# One Greasy Patch, Two Kinds of Charge: Learning a Nanobody Interface by Substitution

A phenylalanine is the residue to notice first on this target, a DUF2199 domain-containing protein from Pelagibaculum spongiae. It sits on a helix, faces a nonpolar patch, and has charged residues for neighbours. The binder is a nanobody, a single antibody domain that reaches its target with three loops, CDR1 to CDR3. Structures and binding outcomes here are all computed, not measured, and may be mistaken.

Target sequence: MQDLTFDQPEHAQSIAEEERDARVILDSDLCAIDKQHFFIRAVLLIPVLESEEHLGFGIWISQEKAHFANYLDNYDTNEIGPFIGSLANELKYDGISTLSLKTMVHFQGSGQRPLVVLDQSDHPLYLAQESGITMDRAWEITHDYLG

Starting binder sequence: QVQLVESGGGLVQAGGSLRLSCAASGRTSKIVAMGWFRQAPGKEREIVGAIVTFVDLIYYADSVRGRVTISRDYAQNTVYLQMNSLKPEDTAVYYCAAQLHFGGGGRKNIEPYDYWGQGTQVTVSS

This is the structural model for those sequences.
């Protein structure tokens, strides 16, 4: 099952092209806007019922400056976090906005991307992560993203 | 296109102090980290210390820890290296370097630094 990935936080995607050179620093795993707003690339996993597999989303999470700095300095260790963060991509899960959903970010060390656990809410993405989804549902979601 | 110009080198007696400056110009908005490196004759270039320019992360090499301080002037895109209690083994050409994008992680290593100054000579007499 193919992972569903985003190349940047929505906040960076929203910045006008002529402003990006001055305002955005972005690579495959890290983003800073105006050297004041910080984001990290992470993975949100949804359990698939009847399977050992997960549906994966490659997403961006906003981070407080101090937590971002800690990640920069310690990305190879298991001694980071967990830290609070906010989902910075619009997945439009069941047509409901995912921007700013509260998360806990769990760092894995060894150069692996952090894992995201959504905070409890009524959002269907939280419910999906908490309870799992069927294999048929996972393929439906995948088809919607791949078009 | 970032230019880095070091200054402040010179001759100093053992036990003395020097303050090196590195002024950055050009596309400085992309600078993530600035580092100080040095190269003594016949030796490989080595890190002295580094600073990530928008958070409070400063690294000092063990050989100089406790004797050097890195600071910056945010308004002028300038980074300083204050060196105290200088020893003859500190004699080297000192280089300023800049890392413009996050990529690759390690600010302690020479490879991530994209731009380099011309160097400034520091000579410590016994």
């Amino acid at each position: 099952m193919q992972d569903l990935t985003f190349d940047q936080p929505e906040h960076a995607q929203s910045i006008a092209e002529e402003e990006r050179d001055a305002r955005v620093i972005l690579d495959s795993d890290l983003c800073a806007i105006d050297k004041q707003h910080f984001f990290i690339r992470a993975v949100l996993l949804i359990p698939v019922l009847e399977s050992e597999e997960h549906l994966g989303f490659g997403i961006w999470i906003s981070q407080e400056k101090a937590h971002f700095a800690n990640y920069l300095d310690n990305y190879d260790t298991n001694e980071i976090g967990p830290f609070i963060g906010s989902l910075a991509n619009e997945l439009k899960y069941d047509g409901i906005s995912t921007l700013s959903l509260k998360t806990m970010v769990h760092f894995q060390g060894s150069g692996q991307r952090p894992l995201v656990v959504l905070d409890q809410s009524d959002h269907p993405l939280y419910l999906a992560q908490e309870s799992g989804i069927t294999m048929d549902r996972a393929w439906e979601i995948t088809h919607d993203y791949l078009g | 296109q970032v230019q880095l110009v070091e200054s402040g080198g010179g001759l100093v007696q053992a036990g003395g102090s020097l303050r090196l400056s590195c002024a950055a110009s050009g596309r400085t908005s992309k600078i993530v980290a600035m580092g100080w490196f040095r190269q003594a004759p016949g030796k490989e270039r080595e890190i002295v210390g580094a600073i990530v320019t928008f958070v409070d992360l400063i690294y000092y090499a063990d050989s100089v820890r406790g004797r050097v301080t890195i600071s910056r002037d945010y308004a002028q895109n300038t980074v300083y290296l204050q060196m105290n209690s200088l020893k003859p083994e500190d004699t080297a050409v000192y280089y300023c370097a800049a890392q413009l994008h996050f990529g690759g992680g390690g600010r302690k290593n020479i490879e991530p630094y994209d731009y380099w100054g011309q160097g400034t000579q520091v000579t410590v007499s016994s």

Numbering simply counts along each chain, so it will not match standard antibody schemes.

That phenylalanine is the target's F68. Around it lie the target's I25, L30, A32, F38, A69 and L72, while D21, D27 and D73 supply negative charge and K35 and K65 positive charge. In the starting model, the binder's F102 (CDR3) covers F68, F54 (CDR2) lies against K35 and F38, V55 and L57 (CDR2) meet the helix, and R27 (CDR1) and R107 (CDR3) pair with D21 and D73.

Each variant below is built on the running best. Before reading on, try to guess each outcome from the heading.

## L57Q

Should L57Q be made, recognition of the target is predicted to deteriorate. In CDR2 of the binder, L57 rests against the target's A69 and D73; Q57 keeps no lasting contact, and S29 also loses A22. A likely reason is that glutamine's polar side chain suits the nonpolar surface of A69 less well. The starting design remains the running best.

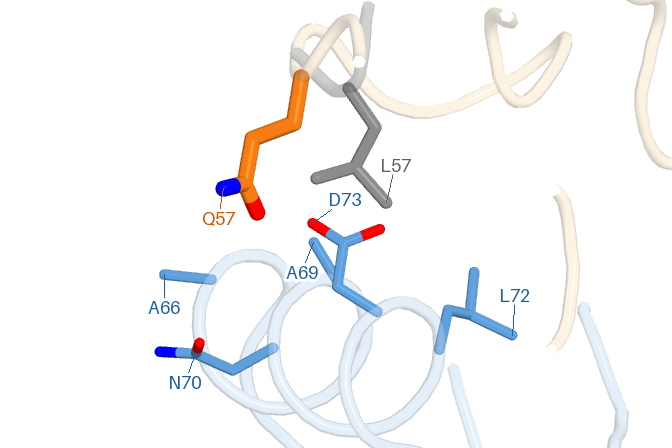
The L57Q substitution, with the old side chain in gray, the new one in orange and target residues A66, A69, N70, L72 and D73 in blue. The close-ups each come from a single predicted structure, whose polar contacts are dashed; a bond that most other predictions lack is treated as absent in the text.

## N109S

N109S seems to enhance affinity, as far as the model can tell. Position 109, in CDR3, has no lasting contact with the target either before or after the substitution. The one recorded gain is elsewhere, where the binder's L57 now also meets the target's L72. The contacts therefore do not really explain the result. N109S is carried forward.

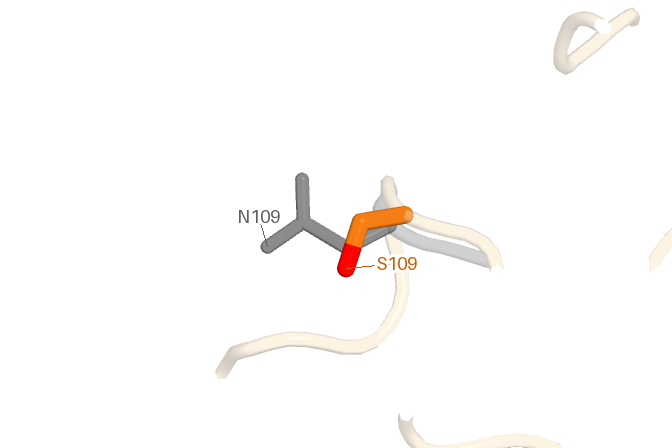
The N109S substitution in CDR3, where no target residue is close enough to be drawn.

## R107F

It is R107F whose consequences for binding are reported here: binding is predicted to improve. In the running best, R107 in CDR3 only grazes the target's L72, without the firm D73 pairing of the starting model. F107 settles against L72. The binder's F54 and V55 gain F68, and F102 gains L72 while giving up I25 and D27; S29 loses A22. Plausibly, a large nonpolar ring suits L72 better than a charged chain does. R107F joins the running best.

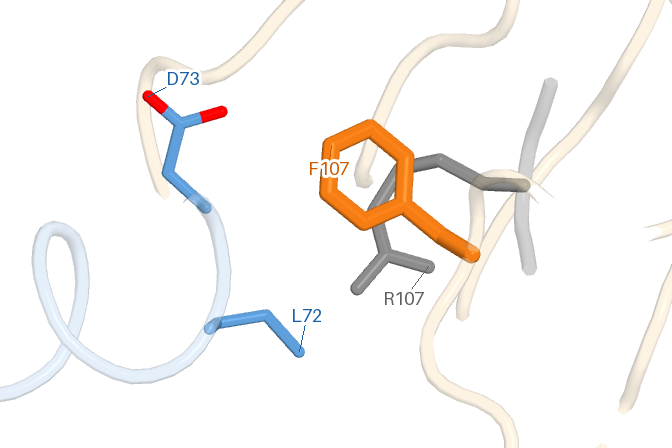
The R107F substitution beside target residues L72 and D73.

## V52I/F54H/F107L

With V52I/F54H/F107L, the binder is expected to bind the target much less tightly. Before the change, V52 and F107 both touch the target's L72, and F54 reaches I25, A32, K35, F38 and F68. The model offers no trustworthy placement for the new variant, so its contacts cannot be read. Histidine is more polar than phenylalanine and may sit poorly in that nonpolar patch, but three substitutions arrive together and none can be singled out. The running best stays as it was.

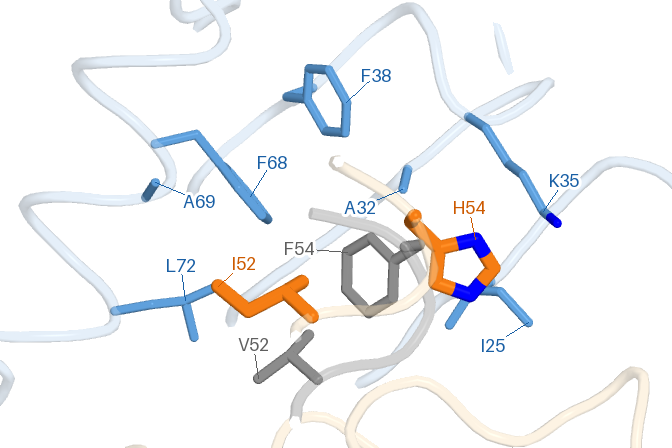
The F54H and V52I substitutions, with target residues I25, A32, K35, F38, F68, A69 and L72.

## P112G

When P112G is introduced into the running best, predicted binding to the target holds steady. P112 lies in CDR3 away from the target, and G112 makes no lasting contact either. The binder's F107 does lose its hold on L72 in this model, yet the outcome hardly moves, and the contacts do not say why. P112G is not carried forward.

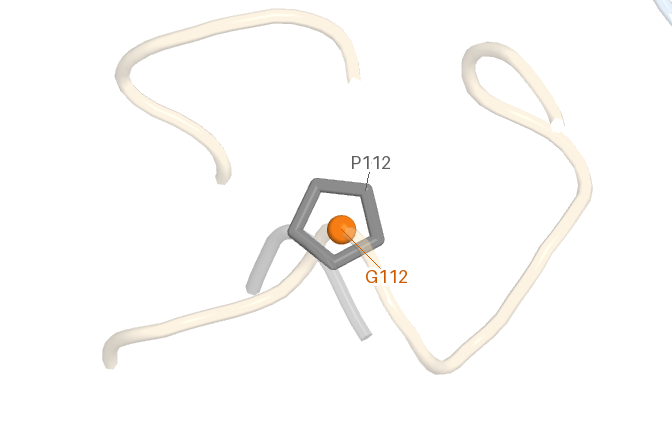
The P112G substitution in CDR3, where no target residue is close enough to be drawn.

## F107L

On the matter of F107L, predicted binding suffers badly. F107 lies against the target's L72, whereas L107 finds no stable partner. Two neighbouring contacts go as well: L57 with A69, and the salt bridge between the binder's K108 and the target's D73. Both side chains are nonpolar, so the smaller size of leucine and its lack of a ring may be what matters. F107 stays in the running best.

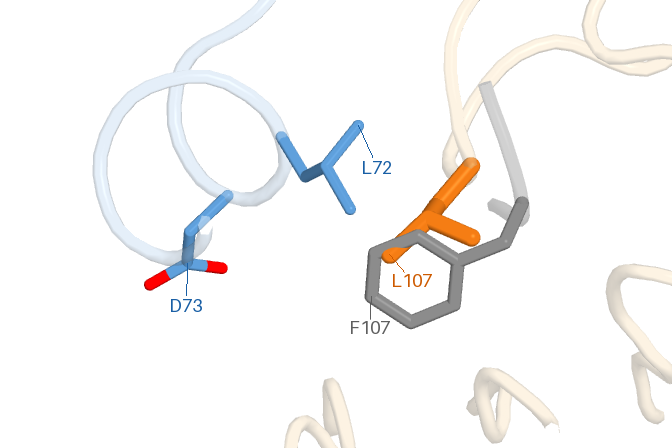
The F107L substitution beside target residues L72 and D73.

## V52T

Should V52T be made, recognition of the target is predicted to improve. Position 52, in CDR2, touches the target's L72 as valine and still does as threonine. Around it the contacts are reshuffled: S29 gains D21, T53 gains I25 and F54 gains L30, while R27 loses its salt bridge with D21 and K30 loses D21 and the backbone of V24. With gains and losses on both sides, the contacts give no clear reason. V52T is carried forward.

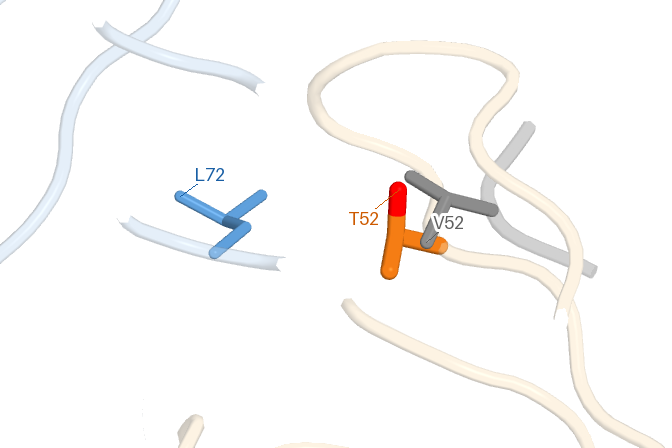
The V52T substitution beside target residue L72.

## T53I/F54Y/G103R

T53I/F54Y/G103R seems to diminish affinity, and the predicted loss is large. F54 spans I25, D27, L30, C31, A32, F68 and L72 of the target; Y54 keeps only I25 and A32. I53 merely brushes I25 and loses the backbone hydrogen bond that T53 makes to K35. R103 finds no stable partner where G103 grazes Y75. K35 also loses its salt bridge with the binder's D56 and its hydrogen bond with Y74, although K30 gains a salt bridge with D21 and L57 gains A69. Tyrosine's added hydroxyl may be unwelcome in a nonpolar patch, but the three effects cannot be separated. The running best is unchanged.

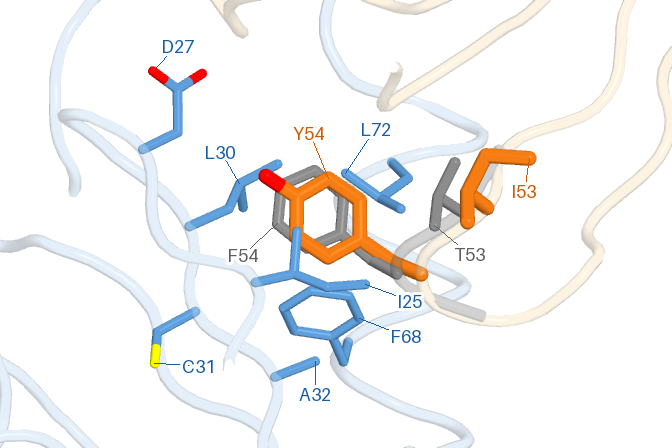
The F54Y and T53I substitutions, with target residues I25, D27, L30, C31, A32, F68 and L72.

## V55D

It is V55D whose consequences for binding are reported here: binding is predicted to worsen greatly. In CDR2, V55 touches the target's K65, F68 and A69. D55 keeps K65 and A69 but loses F68, and the whole binder settles differently. R27 and K30 regain D21, while T52 loses L72 and T53 loses I25. Having K65 nearby does not rescue the variant, perhaps because a negative charge is a poor match for F68. V55 is retained.

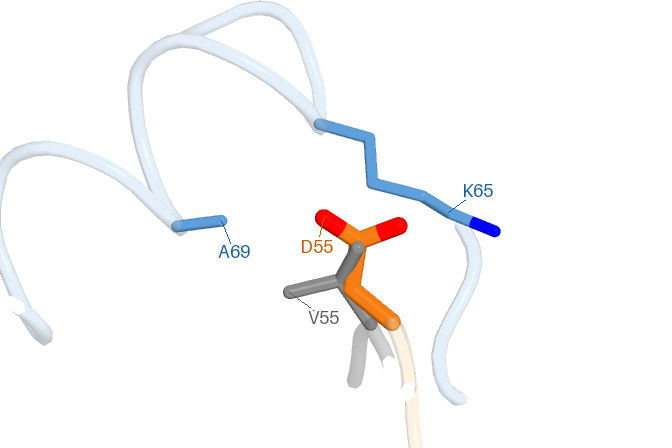
The V55D substitution beside target residues K65 and A69, with the old binder laid onto the new pose.

## K108T

With K108T, the binder is predicted to bind the target far less tightly. K108, in CDR3, forms a salt bridge with the target's D73 and its side chain also hydrogen-bonds to the backbone there. T108 has no stable contact. S29 loses D21, T53 loses I25, and D56 loses its salt bridge with K35. The simplest inference is charge: threonine has none to offer D73. K108 is kept.

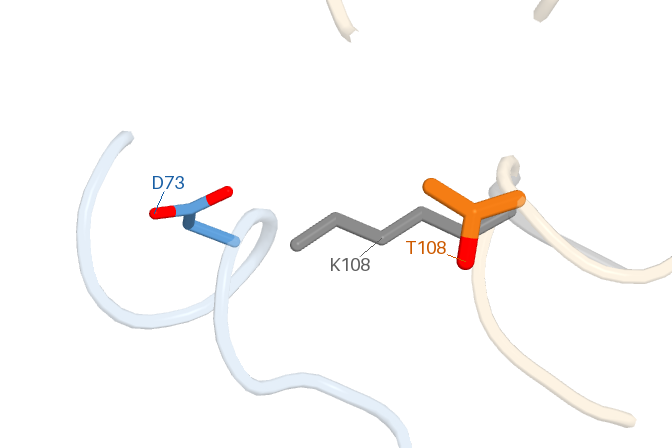
The K108T substitution beside target residue D73.

## V55I/F102M/P112G

When V55I/F102M/P112G is introduced into the running best, binding to the target is predicted to improve. I55 keeps K65 and F68 and exchanges A69 for F38. M102 preserves the backbone hydrogen bond to D27 and the contacts with L30 and Y75, but loses L72. G112 remains away from the target. H101 gains a hydrogen bond to D27, while S29 loses D21 and F54 loses L72. Isoleucine's slightly larger nonpolar side chain may suit F38 and F68, though the gain belongs to the set; P112G alone made little difference in an earlier background. All three are carried forward.

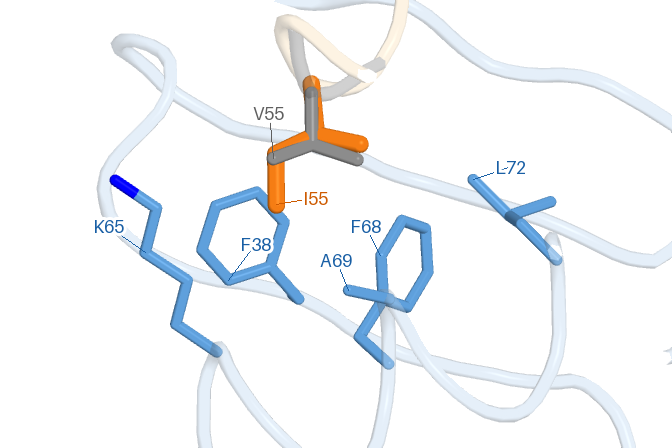
The V55I substitution, with target residues F38, K65, F68, A69 and L72.

## F54I

On the matter of F54I, predicted binding suffers severely. F54 covers the target's I25, D27, L30, C31, A32 and F68, but I54 holds only I25 and F68. I55 gains A69, yet T53 loses I25, K35 loses both D56 and Y74, and the binder's R72 comes close to K35, like charge facing like. Isoleucine is nonpolar but smaller and has no ring, which may leave the patch poorly covered. F54 stays.

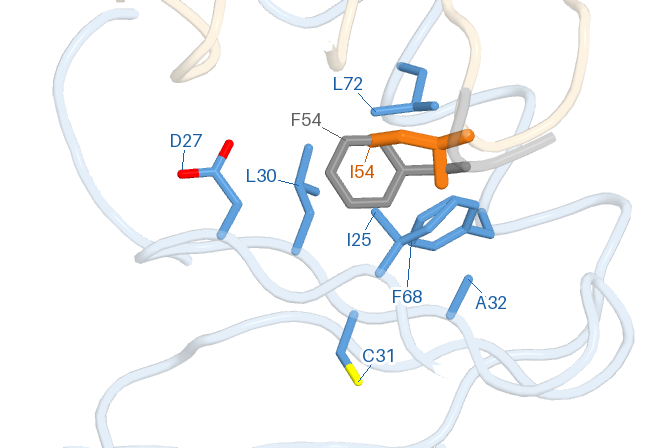
The F54I substitution, with target residues I25, D27, L30, C31, A32, F68 and L72.

## F54V

Should F54V be made, recognition of the target is predicted to deteriorate sharply. V54 keeps I25 and F68 and picks up F38, but loses D27, L30, C31 and A32. K30 gains a salt bridge with D21 and I55 gains A69 and L72; against that, T53 loses I25 and K35 again loses D56 and Y74. Valine, too, is small and ringless, so reduced coverage is a reasonable inference. The running best keeps F54.

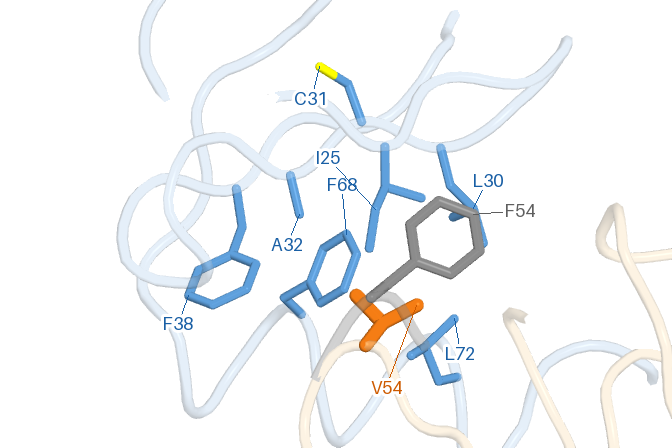
The F54V substitution, with target residues I25, L30, C31, A32, F38, F68 and L72.

## I55S

I55S seems to diminish affinity, again by a large predicted margin. I55 sits against the target's F38, K65 and F68; S55 makes only faint contact with K65, A69 and L72. The links from D56 and Y74 to K35 disappear too. Serine is small and polar, so it probably offers the two phenylalanines too little nonpolar surface. I55 remains.

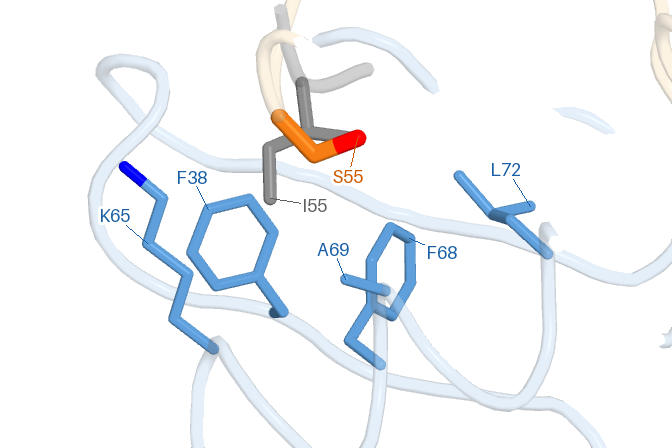
The I55S substitution, with target residues F38, K65, F68, A69 and L72.

## K108Y

It is K108Y whose consequences for binding are reported here: binding is predicted to worsen greatly. K108 holds the target's D73 through a salt bridge and a hydrogen bond to its backbone. With Y108 the model gives no reliable placement, so there are no new contacts to interpret. Tyrosine can form hydrogen bonds but lacks lysine's positive charge, which may be what D73 requires. The running best keeps K108.

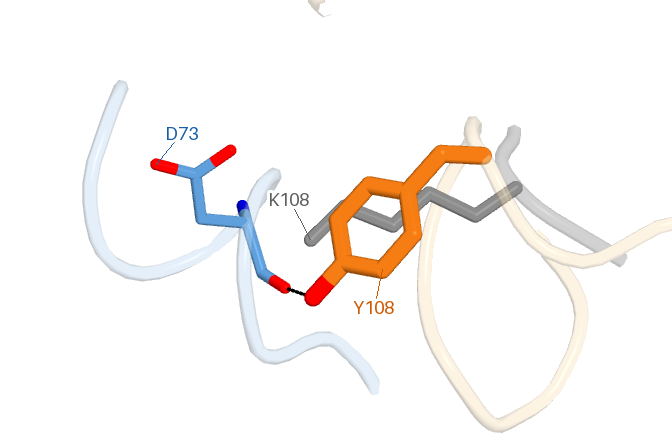
The K108Y substitution beside target residue D73.

## The overall best

The best design overall is the one reached with V55I/F102M/P112G, which also carries N109S, R107F and V52T. It is predicted to bind far better than the starting design.

Best binder sequence: QVQLVESGGGLVQAGGSLRLSCAASGRTSKIVAMGWFRQAPGKEREIVGAITTFIDLIYYADSVRGRVTISRDYAQNTVYLQMNSLKPEDTAVYYCAAQLHMGGGGFKSIEGYDYWGQGTQVTVSS

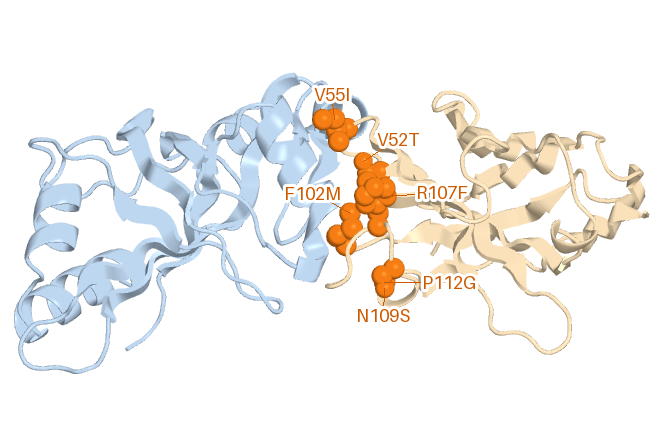
The whole complex, with the target in pale blue, the binder in pale orange and the side chains that differ from the start as orange spheres.

## What this target wants from a binder

The predictions favor a phenylalanine at binder position 54, spread over the target's I25, L30, C31, A32 and F68. Isoleucine and valine each fail there alone; tyrosine and histidine appear only in losing combinations, so the case against them is weaker.

Position 55 calls for a nonpolar side chain against F68 and K65. Valine serves and isoleucine appears in the best design, while aspartate and serine are strongly disfavored. At 57, leucine is preferred to glutamine.

In CDR3, position 108 needs lysine to answer D73, since neither threonine nor tyrosine replaces it. Position 107 favors phenylalanine over both arginine and leucine, so being nonpolar is not enough. Methionine at 102 is acceptable in company, but its own effect is unknown.

Threonine at 52 and serine at 109 are also favored, for reasons the contacts leave unclear. D56 and Y74, which hold K35, were never varied, but their contacts vanish in several losing variants, so they are sensible to preserve. The CDR1 contacts with D21 look less essential, as they come and go without tracking the outcome.

Above all, the predictions advise against shrinking the ring at 54, placing polar or acidic groups at 55, or removing the positive charge that faces D73.